Reading a minibinder's interface with a sterol carrier protein

Our starting design is a 91-residue minibinder of three helices, modelled with its first and third helices lying against a sterol carrier protein from Nocardioides faecalis. Every structure and outcome here comes from computation, and none from measurement.

Target sequence: MGFKDADEVRHFVGGVFLTGFAHPEIGPRLRDSAVVLRLVFTEPASELVVDMPGGRIGAAEDLPEPTVVMRVKAAFANAYFQGRLNLPLAIARRQIAVEGALGGVLKLAPLSAILVPDYVASLRAERRDDLIVR

Starting binder sequence: DEEEEEEEEEELFEYLEKFLEDLIEILIDVAEENGYDFENDDSLEKLRDKFEKVLRYFSKKDDEAFERILKKFVDIIQDLIDEIEEAKKRQ

Modelled complex:
Amino acid sequence: MGFKDADEVRHFVGGVFLTGFAHPEIGPRLRDSAVVLRLVFTEPASELVVDMPGGRIGAAEDLPEPTVVMRVKAAFANAYFQGRLNLPLAIARRQIAVEGALGGVLKLAPLSAILVPDYVASLRAERRDDLIVR
Amino acid sequence: DEEEEEEEEEELFEYLEKFLEDLIEILIDVAEENGYDFENDDSLEKLRDKFEKVLRYFSKKDDEAFERILKKFVDIIQDLIDEIEEAKKRQ
Repeated sequence: MGFKDADEVRHFVGGVFLTGFAHPEIGPRLRDSAVVLRLVFTEPASELVVDMPGGRIGAAEDLPEPTVVMRVKAAFANAYFQGRLNLPLAIARRQIAVEGALGGVLKLAPLSAILVPDYVASLRAERRDDLIVR
Repeated sequence: DEEEEEEEEEELFEYLEKFLEDLIEILIDVAEENGYDFENDDSLEKLRDKFEKVLRYFSKKDDEAFERILKKFVDIIQDLIDEIEEAKKRQ
């Protein structure tokens, strides 16, 4: 199926970034970046800002100006954090619209693979096994 | 440590280079799906290589130029894919 509502998208996708910030190897690399990422989701509509230097997530009005904005269907973000989205293909086919400092995000992208097990575990822990992509 | 920092930057830039390689391969696949046969033509790979050199040059010198050039490369690939698919519809 899909994410239930905007809060669920922010919960699971935001959760992976919080796990990253707490991770002893990944957290410092995220905080050392100059990336402030605004994620704008559809289906359902939701948004989230990830302030890498600040080590926090939240709403746009509470956080610094984004250096990069990415617009994407929530289902594709779900697939990405499970290691099931081909990022070059998604960008080439306009499944992800990017404005701003793409390079900063790409330099951090390899770190997401390390967090795949944690993301999948978070889905199982909340009985959303139906979101796991085969 | 300056040596450790250089290794980390090289590793991260290798990911970027793979991303650019994948974008070019996708463009090639789209063109072939729509009737163009590249045969032994490696012009797109050579262009990608030049972009990679330019991006590496600016990566430590001018972050704004780096980001603008990278975005331009991505925009060009996206636009070419759109044009190839639009041309197919006209047939």

Binder helix 1 lays a mostly hydrophobic face across the target's L87, P88, L89, I91, A92, L106, K107, A109 and P110. Helix 3 hydrogen-bonds to the target backbone at I91 and from L102 to G104, and forms salt bridges with the target's R93 and R94. Each mutant is built on the best design so far, the incumbent, and compared with it. Mutations always refer to binder positions.

Q: L23, in binder helix 1, rests against the target's P88 and A92. What is the expected binding outcome of L23A?

A: Probably diminished binding. The mutant has no reliably modelled placement, so its contacts cannot be read. Proline and alanine offer a low, nonpolar surface, and a methyl group is presumably too short to cover it as leucine does.

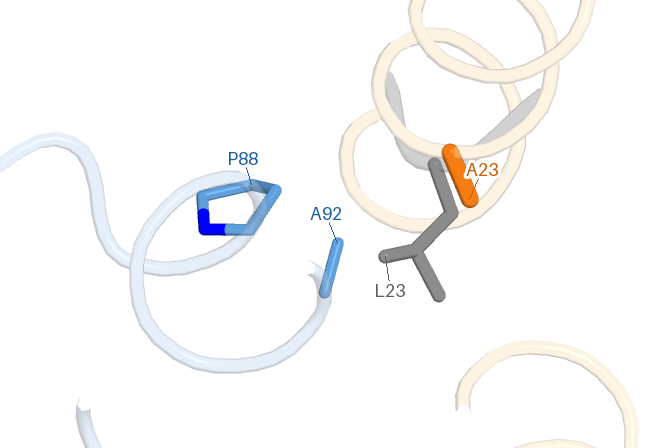
L23A, overlaid on the earlier pose near target P88 and A92, with the old side chain gray, the new one orange and target residues blue. Each close-up shows one of several predicted models, with close polar atoms joined by dashes; the discussion ignores those that don't recur across predictions.

Q: Q78, in helix 3, hydrogen-bonds to the backbone of target I91 and lies against A92 and R94. Would you tag the prediction for Q78T better, worse or a tie?

A: Worse. T78 touches I91 and A92, but the hydrogen bond and the R94 contact are gone. Elsewhere, binder V74 meets target L102, while binder L23 leaves P88. Threonine is polar too, but probably lacks the reach to bond with that backbone.

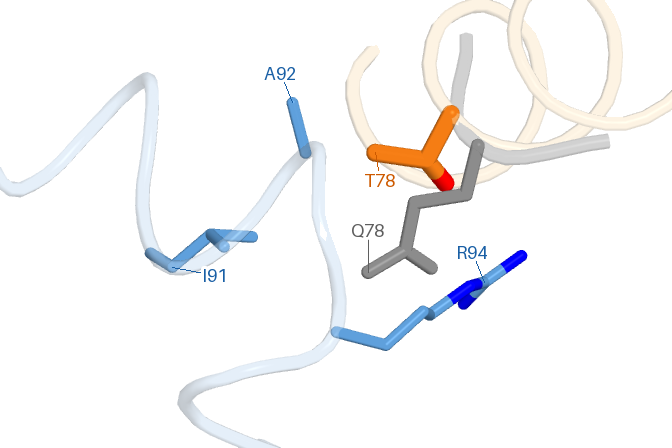
Q78T beside target I91, A92 and R94.

Q: D79, in helix 3, forms a salt bridge with target R94. Relative to the incumbent, is D79Q predicted to bind more tightly or more loosely?

A: Neither; predicted affinity is about the same. Neutral Q79 only grazes R94. The bridge may be worth little because water competes for charged groups, or because binder D82 also pairs with this arginine.

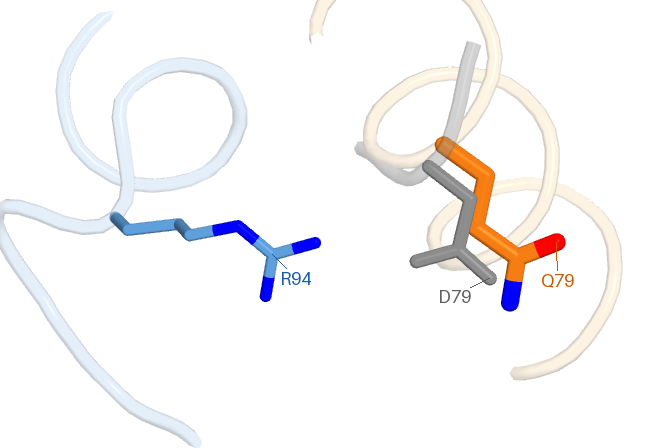
D79Q beside target R94.

Q: F19, in helix 1, sits among the target's L87, P88, I91 and L106. Does F19H reduce predicted affinity?

A: Yes, it seems to fall sharply, and no dependable bound arrangement emerges. Histidine keeps a flat ring, but a smaller, polar one, whose nitrogens would likely find few partners among these hydrocarbon side chains.

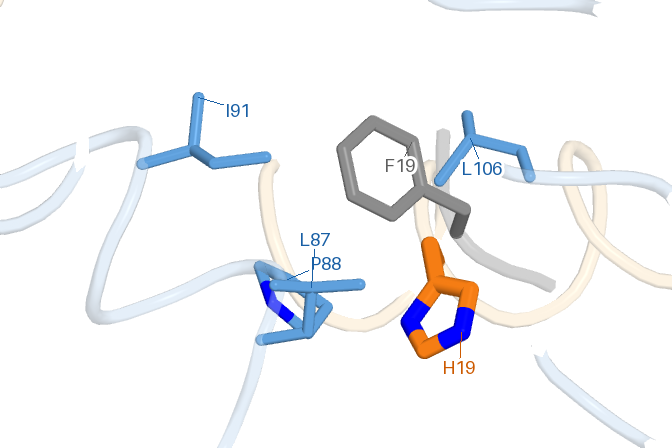
F19H, overlaid on the earlier pose, with target L87, P88, I91 and L106.

Q: Take the same F19, in the same nonpolar surroundings. Does F19I give better predicted affinity than the incumbent has?

A: No, far poorer, and the binder's position is again uncertain. Hydrophobicity alone appears insufficient. Isoleucine is shorter and branches close to the backbone, so it probably cannot fill the space of a flat ring.

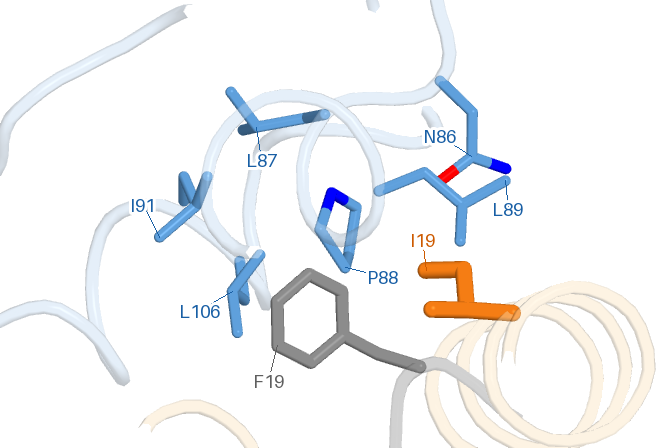
F19I with target N86, L87, P88, L89, I91 and L106.

Q: F19A trims the side chain that meets target L87, P88, I91 and L106 to a methyl group. How is the computed thermodynamic favourability of binding affected?

A: It goes down steeply, with no trustworthy model of the complex. Alanine suits a helix well, so the likelier trouble is the gap left where the ring joined separate stretches of target surface.

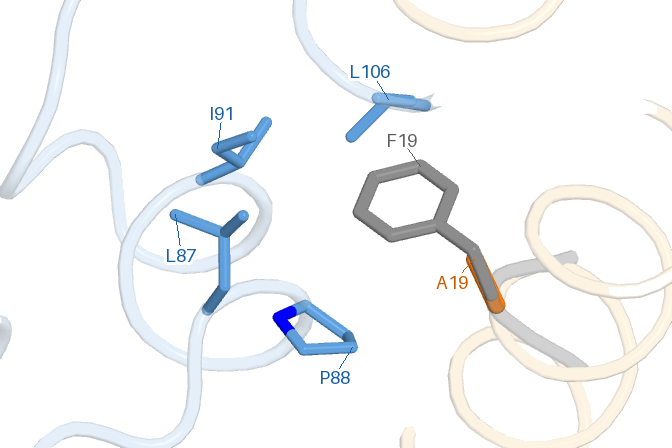
F19A, overlaid on the earlier pose, with target L87, P88, I91 and L106.

Q: Return to Q78 and its hydrogen bond to the backbone of target I91. What binding outcome do you expect from Q78N?

A: Probably diminished binding, and this mutant cannot be placed with confidence. Asparagine carries the same amide on a side chain one carbon shorter. Together with the threonine result, this suggests that length matters as well as polarity.

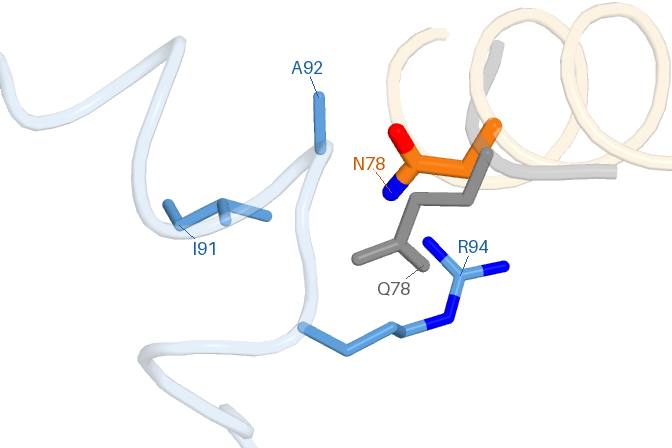
Q78N beside target I91, A92 and R94.

Q: D82, in helix 3, also forms a salt bridge with target R94. Is D82Y predicted to be better, worse or a tie?

A: A tie. Y82 makes no lasting contact with the target, so the bridge disappears at no evident cost. Either aspartate seems dispensable alone, though these mutants do not tell us whether both could go.

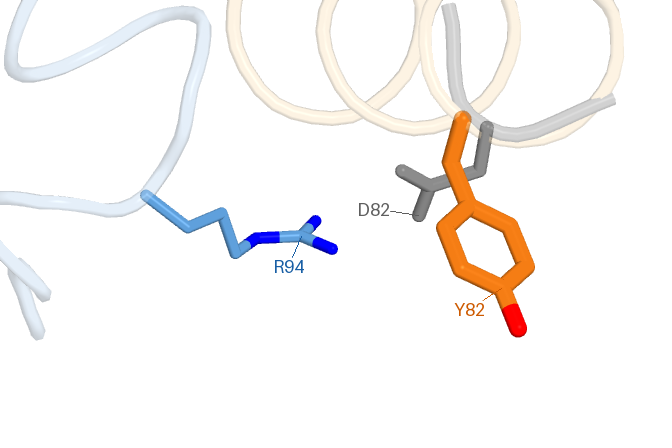
D82Y near target R94.

Q: E67, in helix 3, lies against target A101 and G103 and hydrogen-bonds to the backbone of L102, G103 and G104. Is E67R a tighter or a looser binder in the prediction?

A: Far looser, with no convincing docked position. Those target residues begin a helix, where backbone NH groups are exposed and welcome a negative charge. Glutamate probably caps that end. Arginine, a positively charged hydrogen-bond donor, could not do the same job, and the target's K107 nearby may repel it.

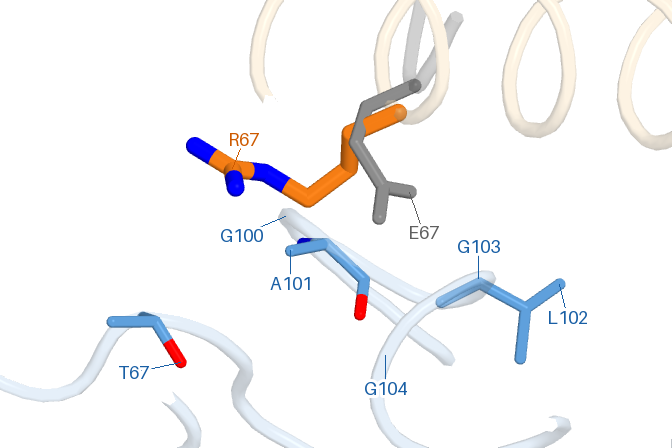
Binder E67R, overlaid on the earlier pose, with the target's T67, G100, A101, L102, G103 and G104.

Q: F19Y adds a hydroxyl to the ring lodged among target L87, P88, I91 and L106. Does it reduce predicted affinity?

A: Yes, it seems to drop a long way, and the modelled complex is unreliable. The hydroxyl may be crowded, or buried without a partner. With histidine, isoleucine and alanine also far behind, this site appears to select for both the shape and the nonpolar character of phenylalanine.

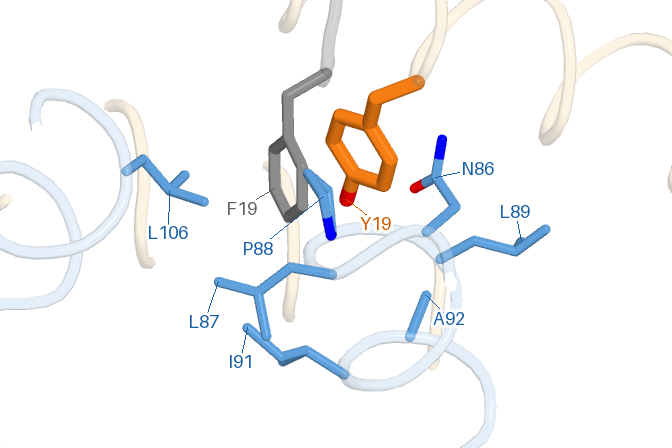
F19Y with target N86, L87, P88, L89, I91, A92 and L106.

Q: L12, in helix 1, leans on target K107. Does L12V give better predicted affinity than the incumbent has?

A: Yes, better affinity is predicted, and L12V becomes the incumbent. V12 still touches K107, while binder Y15 loses its contact with target L106. A smaller side chain might settle more comfortably beside the lysine, but the contacts do not explain the gain.

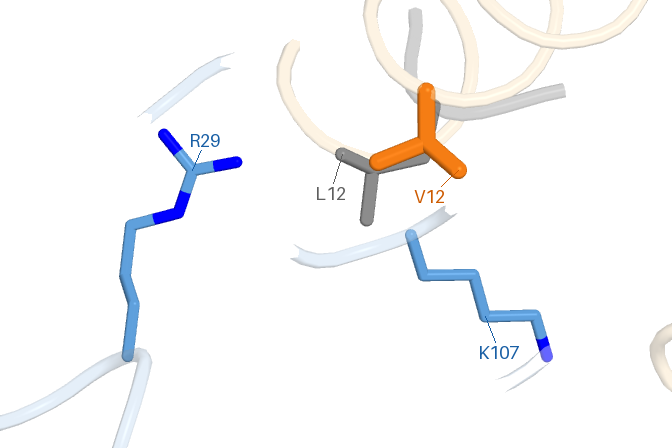
L12V with target R29 and K107.

Q: Y15, in helix 1, now covers target A109 and P110. What does Y15W do to the computed favourability of binding?

A: It goes down, so tyrosine stays. W15 touches the same residues, and binder V74 picks up target L102. Aromatic rings often stack well on proline, and the larger indole may simply fit less neatly, although nothing in the contacts shows why.

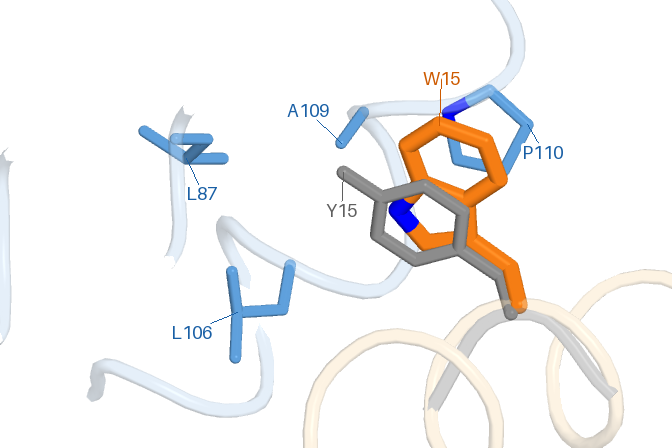
Y15W with target L87, L106, A109 and P110.

Q: E8, early in helix 1, lies against target R29 in the incumbent. What is the expected binding outcome of E8I?

A: Probably improved binding, and the incumbent is now E8I/L12V. I8 keeps the contact with R29. Arginine has a hydrocarbon stem beneath its charged tip, and isoleucine may suit that stem better than glutamate does.

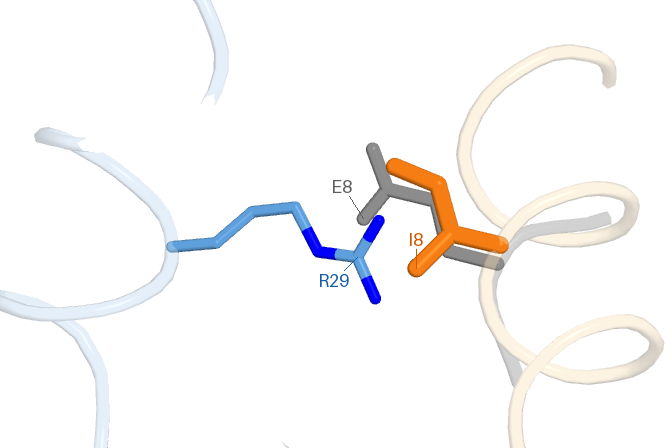
E8I beside target R29.

Q: F51, in helix 2, has no persistent contact with the target. Would you tag the prediction for F51K better, worse or a tie?

A: Better, by a large margin, making E8I/L12V/F51K the incumbent. K51 stays clear of the target too, but other contacts shift. Binder Y15 regains target L106, binder L70 also reaches L106, and binder F58 meets target K107, while binder I26 lets go of A92. The effect is presumably indirect: exchanging a bulky ring for a flexible, charged side chain may alter how the helices sit together.

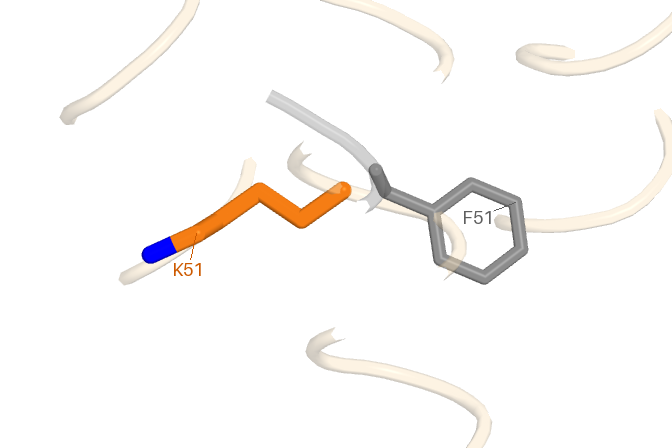
F51K, with no target residue near enough to be drawn.

Q: E11, in helix 1 of the incumbent, forms a salt bridge with target R29 and touches P110. Is E11I expected to bind more tightly or more loosely?

A: Neither; expected affinity roughly matches the incumbent's, and E11 stays. I11 keeps the P110 contact and gives up the bridge. Either that charge pair adds little, or a more hydrophobic neighbour for the proline offsets its loss.

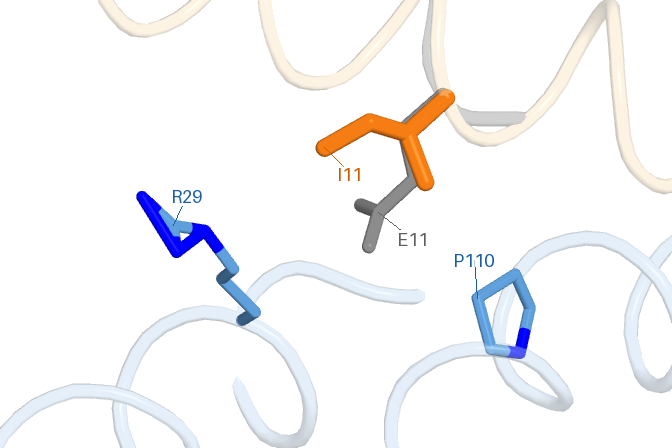
E11I with target R29 and P110.

Q: F66, in helix 3, rests on target G103 and K107. Does F66L reduce predicted affinity?

A: No, it seems steady, and the incumbent is kept. L66 only brushes those residues, and binder L70 loses target L106. This ring apparently contributes far less than F19, so the same amino acid can matter very differently in different surroundings.

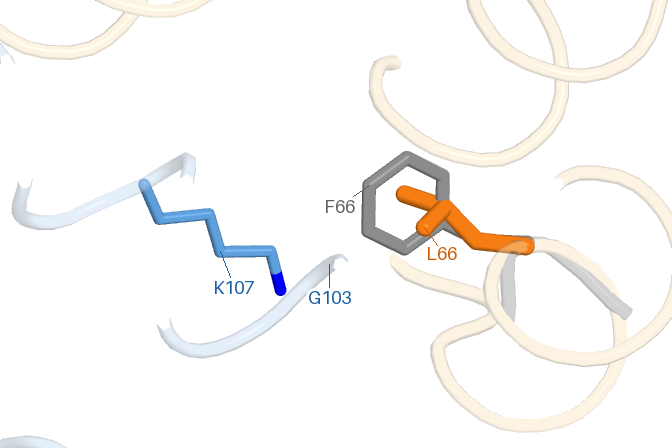
F66L with target G103 and K107.

Q: V30, in helix 1, lies just within reach of target R93. Does V30I give better predicted affinity than the incumbent has?

A: No, about equal affinity is predicted, so V30 remains. With its extra carbon, I30 does settle against R93, but added contact with a flexible arginine at the rim probably counts for little.

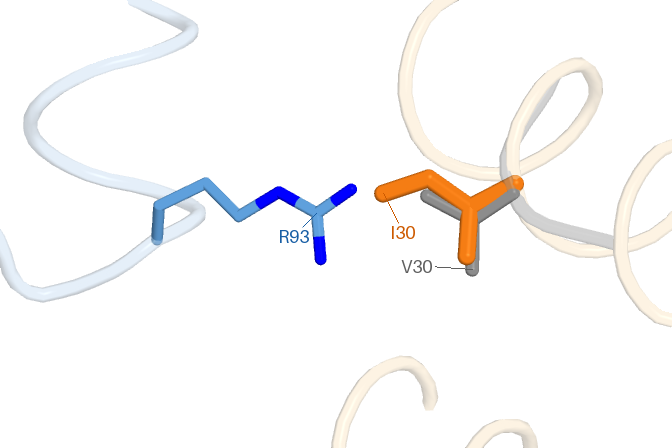
V30I beside target R93.

The best design overall is E8I/L12V/F51K. Its interface is modelled with confidence, and its predicted binding is far better than that of the starting design.

Final binder sequence: DEEEEEEIEEEVFEYLEKFLEDLIEILIDVAEENGYDFENDDSLEKLRDKKEKVLRYFSKKDDEAFERILKKFVDIIQDLIDEIEEAKKRQ

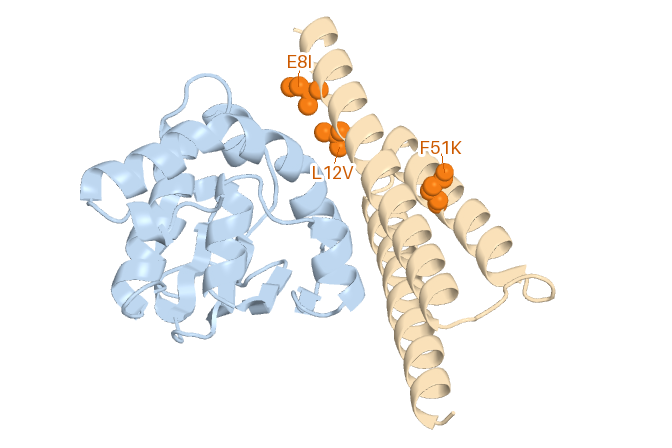
The whole final complex, with the target pale blue, the binder pale orange and the side chains that differ from the start as orange spheres.

So what does this target want? The predictions favour a well-fitted nonpolar centre, flanked by hydrogen bonds to the target's backbone. Binder position 19 calls for phenylalanine against target L87, P88, I91 and L106, and position 23 for leucine's bulk over P88 and A92. Position 67 favours glutamate at the backbone of target L102 to G104, and position 78 the full reach of glutamine toward target I91.

Along helix 1, the predictions prefer isoleucine at 8 beside target R29, valine at 12 beside K107, and tyrosine at 15 over L106, A109 and P110. Away from the interface, they strongly prefer lysine to phenylalanine at 51. The salt bridges from binder positions 11, 79 and 82 each look expendable when removed singly, and positions 30 and 66 tolerate the conservative swaps tried.

The changes that the predictions disfavour are shrinking 23 or 78, reversing the charge at 67, enlarging the ring at 15, and replacing F19, even with a close relative.